Computed interface changes in a 64-residue minibinder against a Pseudomonadota N-acetyltransferase

Target, N-acetyltransferase from Pseudomonadota: MIETIVESERLRLRVPGAADRATLHGWFGDRQVMADLGPVRDAVTSDEVLARHDGYRADGLGFWMVERRADGVPVGFCGLKPSDPGRPLAGELEIGWMFGPAHWGQGYAGEAARAVIDWAWAHRPDSRIVAVTARVNVKSQRVMERIGMRAEPTLDYEHPSYPEGDRLRDSVVYVIDRPAP
Starting binder design: MSEEKREEYRRLAEEFAAANRELHERARRGEIPRSELFRAFRERYPDLPEDPDVYLEIYRVLFR

Predicted starting complex, target first:
Amino acid sequence: MIETIVESERLRLRVPGAADRATLHGWFGDRQVMADLGPVRDAVTSDEVLARHDGYRADGLGFWMVERRADGVPVGFCGLKPSDPGRPLAGELEIGWMFGPAHWGQGYAGEAARAVIDWAWAHRPDSRIVAVTARVNVKSQRVMERIGMRAEPTLDYEHPSYPEGDRLRDSVVYVIDRPAP
Amino acid sequence: MSEEKREEYRRLAEEFAAANRELHERARRGEIPRSELFRAFRERYPDLPEDPDVYLEIYRVLFR
């Protein structure tokens, strides 16, 4: 069953279904989409990522399909997951997103991410949310700032999957704390 | 990963949760960051592979 998780002014976020697989594979295999996120993926490695997101559904997590409310067009993939195991923040509630290149420049990432954060405060006990990205990913950092996250340099780390000198090795961390009652 | 390995990692997670009940419950309630729980887990089991599939098995036990 595919249910709406949260809505914003223009967007609906829902659990991906089988019909979304081709769209998600397309984004994971797209050099523009993945430029500051990691290596492009083939069908096998894309399915491995999607299976991990599906593995978190029982905890109410895993990224969600973002679609435009006006016409149902999928525009992105955004949500929450536990931070990756080989990193200092392992297990912390982490927000992330990716959007199709045809849909960039519309403010969708900020709108979706803000809705996800608000959903988390209403449905989760966590005291904070983290976001992690490469230092070179200036666009995502600007989104993080616009949605109220702050840089937390004391949490920054070098990404263990990248060798010294790799442009994606230097990870920066942003945090947003649960608001006081 | 074999089913035998999956059961091994589940047992480790169960053992850890039983031995660290208060820390585990505080993490589940959001009173401490989950990273503190996972740091303690890795200190207890320092040979744990940094493998997303292993992590998923441990996560499922701790946070079902």
């Amino acid at each position: 069953m595919i249910e709406t998780i949260v809505e914003s002014e223009r967007l609906r976020l829902r659990v991906p279904g089988a019909a979304d697989r081709a769209t998600l594979h397309g984004w994971f295999g797209d050099r523009q989409v993945m430029a500051d996120l990691g290596p492009v993926r083939d069908a096998v490695t894309s399915d491995e990522v999607l299976a991990r997101h599906d593995g978190y559904r029982a905890d109410g997590l895993g990224f969600w399909m973002v679609e435009r409310r006006a016409d149902g067009v999928p525009v992105g993939f955004c949500g929450l997951k536990p931070s990756d195991p080989g990193r200092p923040l392992a297990g912390e509630l982490e927000i992330g997103w990716m959007f199709g290149p045809a849909h960039w420049g519309q403010g969708y990432a900020g709108e979706a991410a803000r809705a996800v954060i608000d959903w988390a405060w209403a449905h989760r006990p966590d005291s904070r949310i983290v976001a992690v990205t490469a230092r070179v990913n200036v666009k995502s950092q600007r989104v993080m700032e616009r949605i109220g996250m702050r840089a937390e340099p004391t949490l920054d780390y070098e990404h263990p999957s990248y060798p010294e000198g790799d442009r994606l090795r230097d990870s920066v961390v942003y945090v947003i704390d649960r608001p006081a009652p | 990963m074999s089913e035998e390995k999956r059961e091994e990692y589940r047992r480790l997670a169960e053992e850890f949760a039983a031995a660290n009940r208060e820390l585990h419950e505080r993490a589940r309630r959001g009173e401490i960051p989950r990273s503190e729980l996972f740091r303690a887990f890795r200190e207890r089991y320092p040979d744990l592979p940094e493998d997303p599939d292993v992590y998923l098995e441990i996560y499922r036990v701790l946070f079902r």

The target site combines helix residues Arg52, Gly55, Tyr56, Ala58 and Asp59 with strand residues Pro82, Ser83, Gly91, Glu92 and Arg128. Loops add Asp84 to Gly86, Pro88 to Ala90, and Arg124 to Ser127. The surface is therefore mixed: small and nonpolar around Ala90 and Gly91, acidic at Asp59 and Glu92, and rich in proline near Pro82 and Pro85.

The starting binder met this surface with its third and fourth helices and the loop between them. On helix 3, Arg34 formed a salt bridge with the target's Asp59, Ser35 hydrogen-bonded to Glu92, and Phe38 lay against Ala90 and Gly91. On helix 4, Tyr55 and Tyr59 covered Pro82, while Leu56 sat against Gly55 and Tyr56. All structures and outcomes described here are model predictions; none was measured in an experiment.

The first step paired two mutations, L12I in helix 1 and E50D in the loop before helix 4. Computed binding went down, and the starting design remained the running best. Residue 12 had no steady target contact before or after. Glu50 had rested on the target's Gly86, whereas Asp50 came only marginally near Gly86 and Pro160. Tyr55 also lost its contact with Pro82 and its side-chain hydrogen bonds to the backbone of Ser83 and Gly91. The shorter acidic side chain may have reached the target less well, but the pair was not separated.

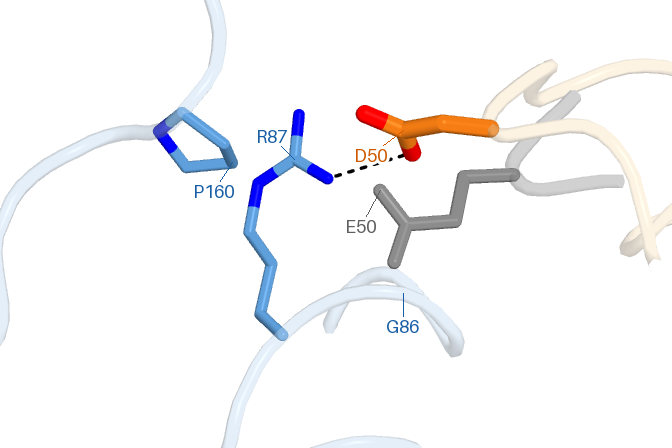
Close-up of E50D, with the old side chain in gray, the new one in orange and the target's Gly86, Arg87 and Pro160 in blue. In every panel, a dashed line is a polar contact in that particular model; the text counts only contacts that most of the models share.

The second step made a single mutation, F38I, in helix 3. It was predicted to boost binding by a large margin, and Ile38 was carried forward in a new running best. Phe38 had touched the target's Ala90 and Gly91; Ile38 kept only Ala90. Elsewhere, Pro33 gained contact with Arg128, Pro52 with Pro85, and the backbone of Ser35 a hydrogen bond to Glu92. Arg34 lost its salt bridge with Asp59 and its contact with Gly91, and Tyr55 lost Pro82. A compact aliphatic side chain probably suits the small Ala90 better than a bulky aromatic ring.

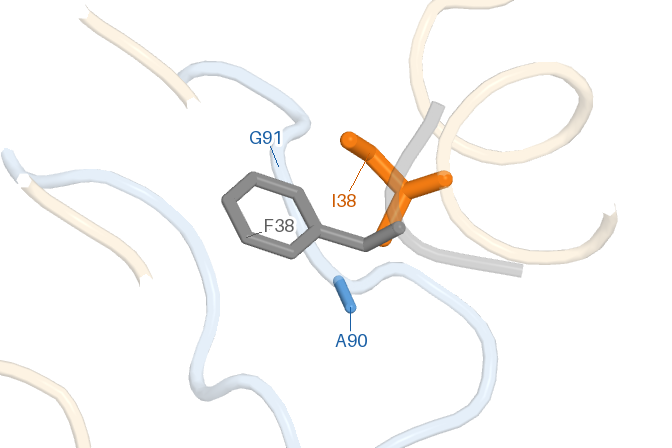
Close-up of F38I with the target's Ala90 and Gly91.

The next step changed two helix 4 residues together, L56T and Y59T. The predicted effect was strongly negative, and the running best was retained. In it, Leu56 lay against the target's Tyr56, while Tyr59 contacted Pro82 and Gly91 and its side chain hydrogen-bonded to the backbone of Gly91. With both threonines, the model could not place the binder reliably. Replacing two large side chains with small ones likely removed too much contact surface, though the share of each mutation is unknown.

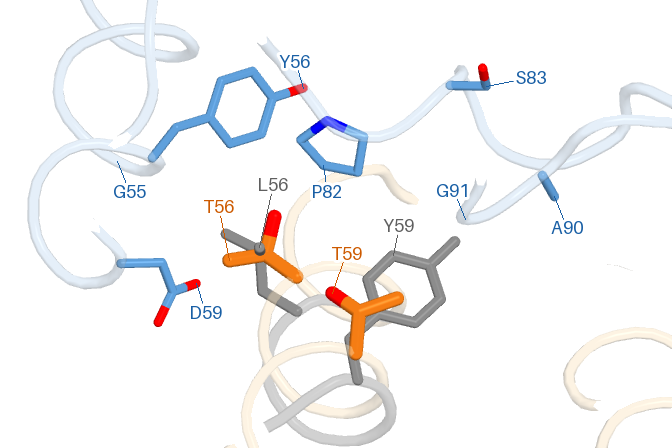
Close-up of L56T and Y59T with target residues including Tyr56, Asp59, Pro82 and Gly91.

Step four tested Y59F alone. Computed binding went down, so Tyr59 stayed. The phenylalanine still lay against the target's Pro82 and Gly91, but the hydrogen bond to the backbone of Gly91 was gone. Because the two side chains differ only by a hydroxyl group, the loss of that polar contact is the likeliest reason.

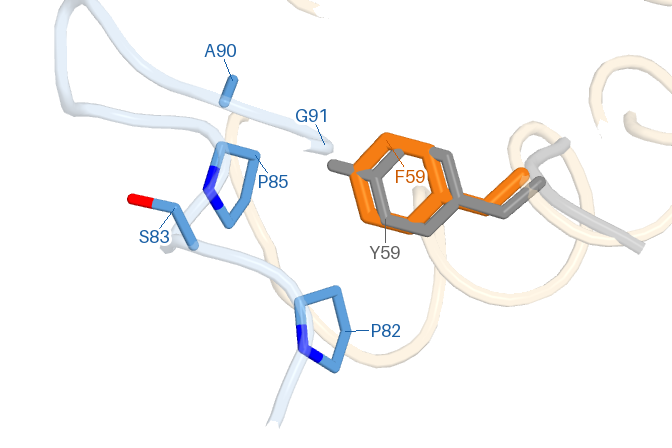
Close-up of Y59F with target residues including Pro82, Ser83, Pro85 and Gly91.

Step five combined S35Y and I38S, both in helix 3. Together they were predicted to diminish binding severely, and neither was kept. Ser35 had contacted the target's Leu89 and Glu92, with hydrogen bonds to Glu92 from both its side chain and its backbone; Ile38 had covered Ala90. No dependable placement was predicted for the double mutant. One plausible cause is the swap of character, with a bulky ring where a small polar residue had been and a polar residue where an aliphatic one had been.

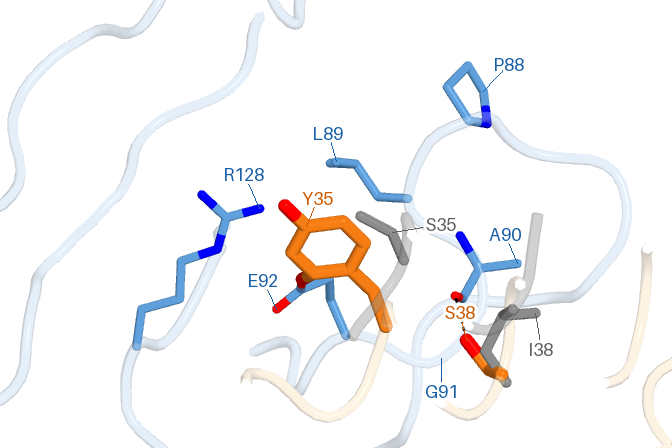
Close-up of S35Y and I38S with target residues including Leu89, Ala90, Gly91 and Glu92.

Step six returned to helix 4 with L56P and Y59W. The predicted effect was again strongly negative, leaving the running best as it was. The contacts at stake were those of Leu56 with the target's Tyr56 and of Tyr59 with Pro82 and Gly91, and the model gave no trustworthy pose in which to find them. Proline generally disrupts helices, which may have contributed, but the effect of the tryptophan cannot be isolated.

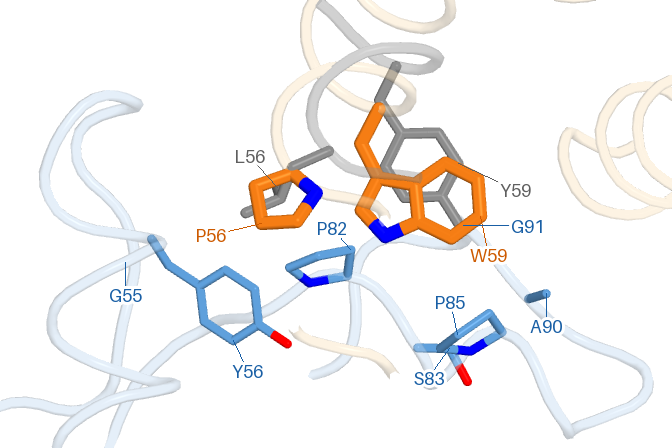
Close-up of L56P and Y59W with target residues including Tyr56, Pro82, Ser83 and Gly91.

Step seven joined I38V in helix 3 to R64I at the binder's C-terminal end. Computed binding went down, and both original residues were retained. Val38 still touched the target's Ala90, and residue 64 remained only peripherally near Asp59 in either form. Valine is slightly smaller than isoleucine and may fill the space less fully, but the loss of a positive charge near Asp59 could equally matter.

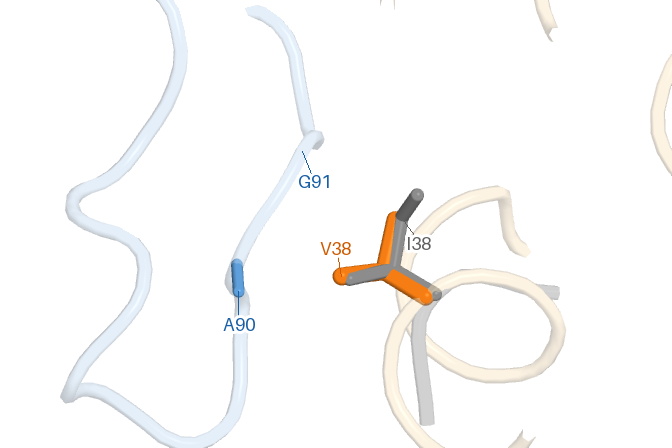
Close-up of I38V with the target's Ala90 and Gly91.

Step eight paired S35A in helix 3 with Y55F in helix 4. The combination was predicted to diminish binding greatly, and it was dropped. Ser35 had made its two hydrogen bonds to the target's Glu92, and Tyr55 had rested on Pro85. The variant had no confidently predicted position. Alanine cannot supply the side-chain hydrogen bond to Glu92, a likely part of the loss, although Y55F was never tested alone.

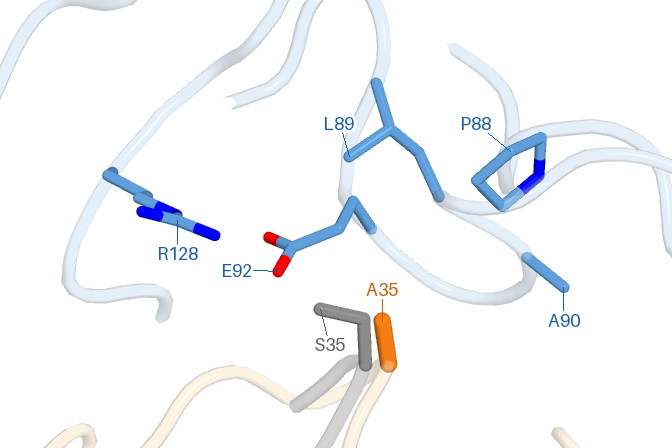
Close-up of S35A with target residues including Leu89, Ala90 and Glu92.

Step nine made the single mutation L56I in helix 4. The predicted effect was negative, and Leu56 stayed in the running best. Both residues lay against the target's Tyr56, and Tyr59 even gained a side-chain hydrogen bond to the backbone of Ser83. The listed contacts therefore do not explain the decline.

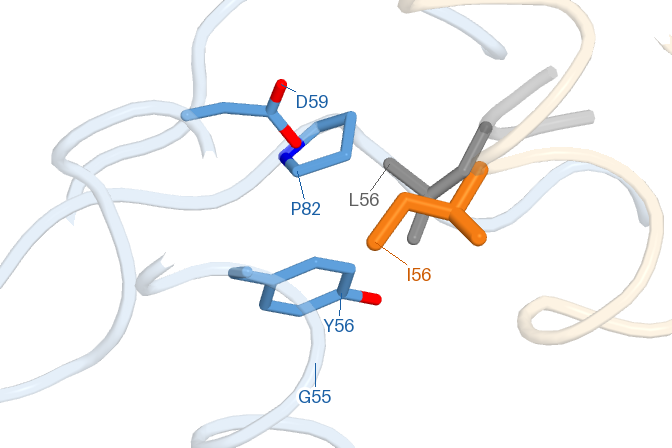
Close-up of L56I with the target's Gly55, Tyr56, Asp59 and Pro82.

Step ten introduced G30N in the loop leading to helix 3. Computed binding went down sharply, and Gly30 was kept. The glycine had been only at the edge of contact with the target's Ser127, yet with Asn30 the model lost confidence in the pose. Glycine has no side chain and allows unusual backbone shapes, so asparagine may have crowded or stiffened this turn.

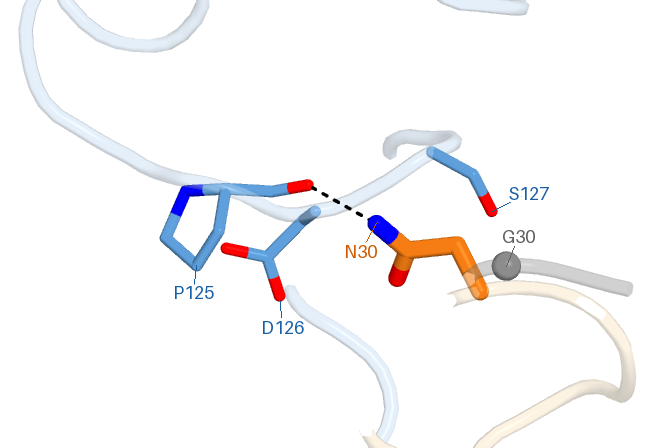
Close-up of G30N with the target's Pro125, Asp126 and Ser127.

Step eleven placed a different residue at the same position, G30V. It too was predicted to diminish binding by a large margin, and the running best did not change. Again the marginal approach to the target's Ser127 gave way to an unreliable placement. As valine is nonpolar and asparagine polar, the shared problem is more likely the presence of a side chain than its polarity.

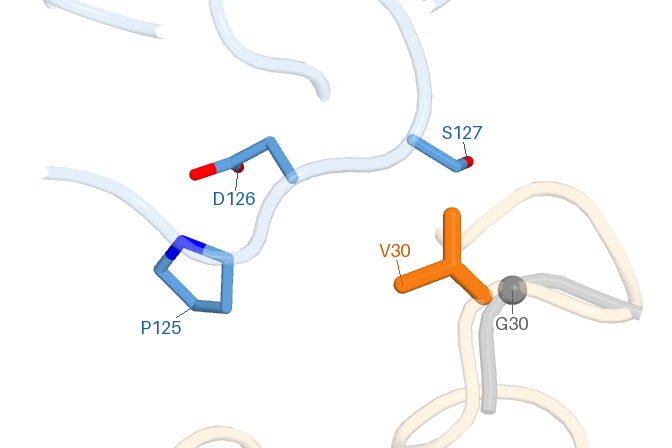
Close-up of G30V, laid onto the pose of the earlier design, with the target's Pro125, Asp126 and Ser127.

Step twelve combined D51M, in the loop before helix 4, with R60Y in that helix. The predicted effect was strongly negative, and neither mutation was carried forward. Residue 51 stayed at the fringe of the target's Pro85 in both forms. Arg60 had contacted Asp59 and formed a salt bridge with it; Tyr60 had no steady target contact. New contacts from Arg34 to Gly91 and from Leu56 to Gly55 did not offset this. Losing the positive charge opposite Asp59 is a reasonable explanation, with some doubt left by D51M.

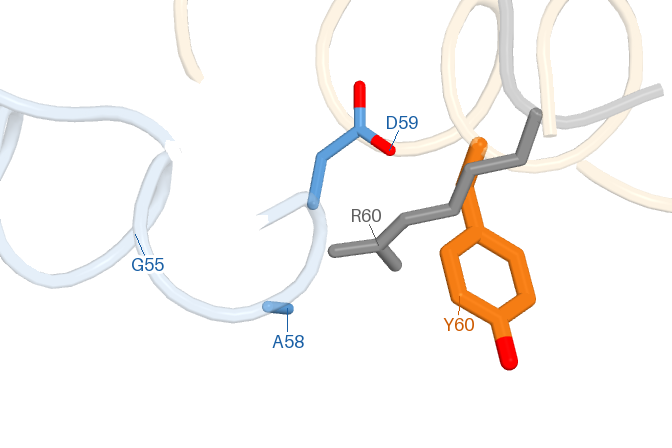
Close-up of R60Y with the target's Gly55, Ala58 and Asp59.

Step thirteen reversed a charge in helix 1 with K5E. Computed binding was essentially unchanged, and Lys5 was retained. Neither residue had a steady target contact, which fits the neutral result.

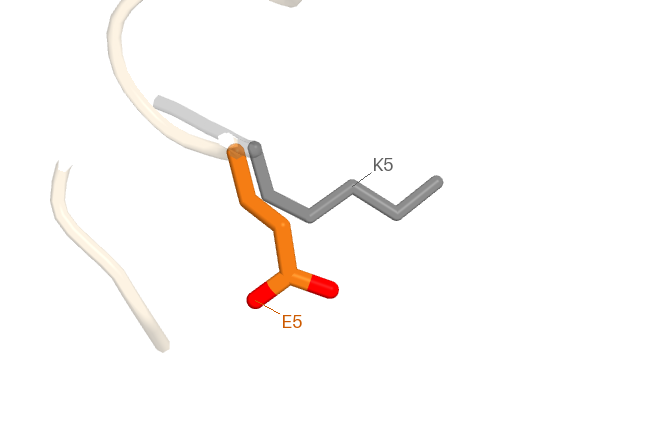
Close-up of K5E, where no target residue is close enough to be drawn.

Step fourteen brought E50D together with R60H. The pair was predicted to boost binding, and both mutations entered a new running best. Asp50 now contacted the target's Pro85 and Gly86, while His60 exchanged the salt bridge with Asp59 for a hydrogen bond and kept touching it. Arg34 gained Gly91, Leu56 gained Gly55, and Tyr59 gained a hydrogen bond to the backbone of Ser83; Arg42 lost one to the backbone of Pro85. Histidine probably works here because it can still make a polar contact with Asp59, but the gain belongs to the pair.

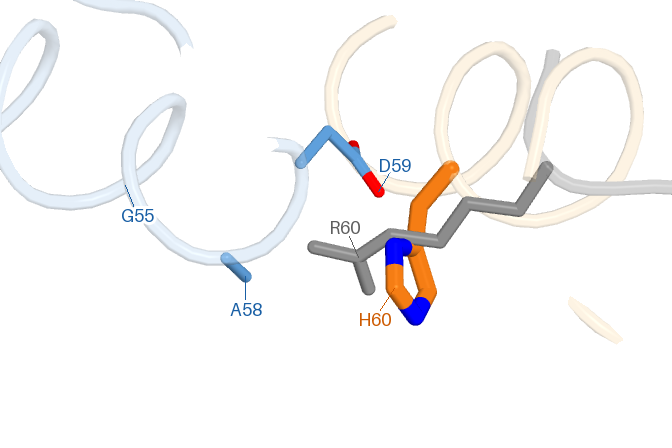
Close-up of R60H with the target's Gly55, Ala58 and Asp59.

Step fifteen joined L12I in helix 1 to R39A in helix 3. Computed binding went up, and both mutations were carried into the running best. Neither position had a steady target contact before or after, so the interface does not explain the gain, and it cannot be assigned to either mutation.

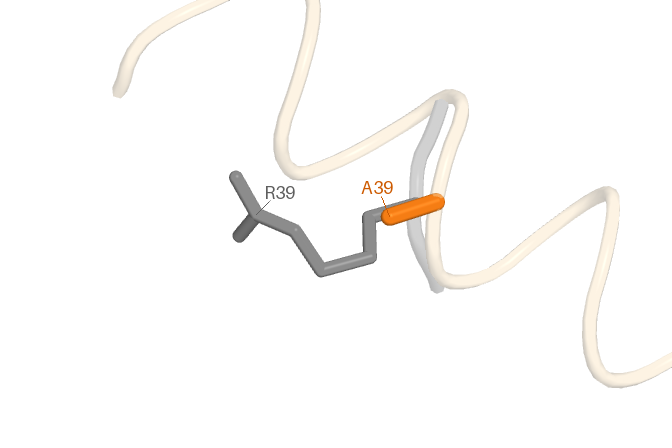
Close-up of R39A, where no target residue is close enough to be drawn.

The best design overall therefore carried L12I, F38I, R39A, E50D and R60H, and its computed binding was far better than that of the starting design.

Best design: MSEEKREEYRRIAEEFAAANRELHERARRGEIPRSELIAAFRERYPDLPDDPDVYLEIYHVLFR

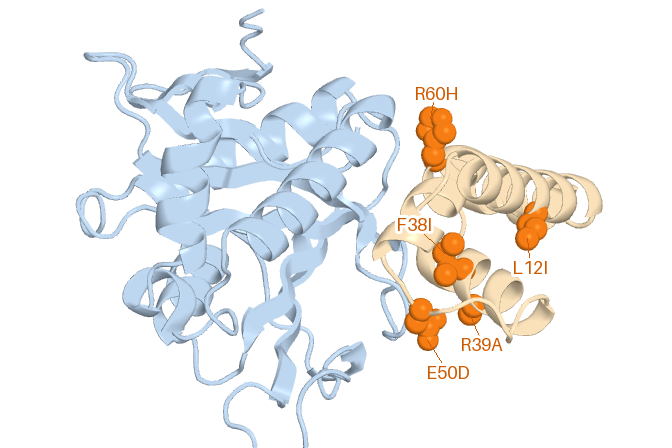
The whole final complex, with the target in pale blue, the binder in pale orange and the side chains that differ from the start as orange spheres.

In this model, Arg34 paired with the target's Asp126 and Asp53 with Arg52, adding charged contacts at the edges of the interface.

For this target, the predictions favor a medium-sized aliphatic residue at position 38, against Ala90. Isoleucine did far better than phenylalanine; valine and serine did worse, though each was tested with a partner. Position 35 appears to need a small polar residue that can hydrogen-bond to Glu92, since tyrosine and alanine both accompanied large losses in paired tests.

On helix 4, position 59 favors tyrosine, whose ring covers Pro82 and Gly91 and whose hydroxyl matters by direct comparison with phenylalanine. Position 56 favors leucine against Tyr56: isoleucine alone was worse, and threonine and proline fell in pairs that failed badly. Position 60 should offer a polar partner for Asp59, as arginine and histidine did and tyrosine did not. Aspartate at position 50 is less certain, having appeared in one losing pair and one winning pair.

The predictions also advise against giving position 30 a side chain, even though it hardly meets the target. Changes far from the interface are harder to judge: K5E was neutral, while L12I joined one decline and one gain.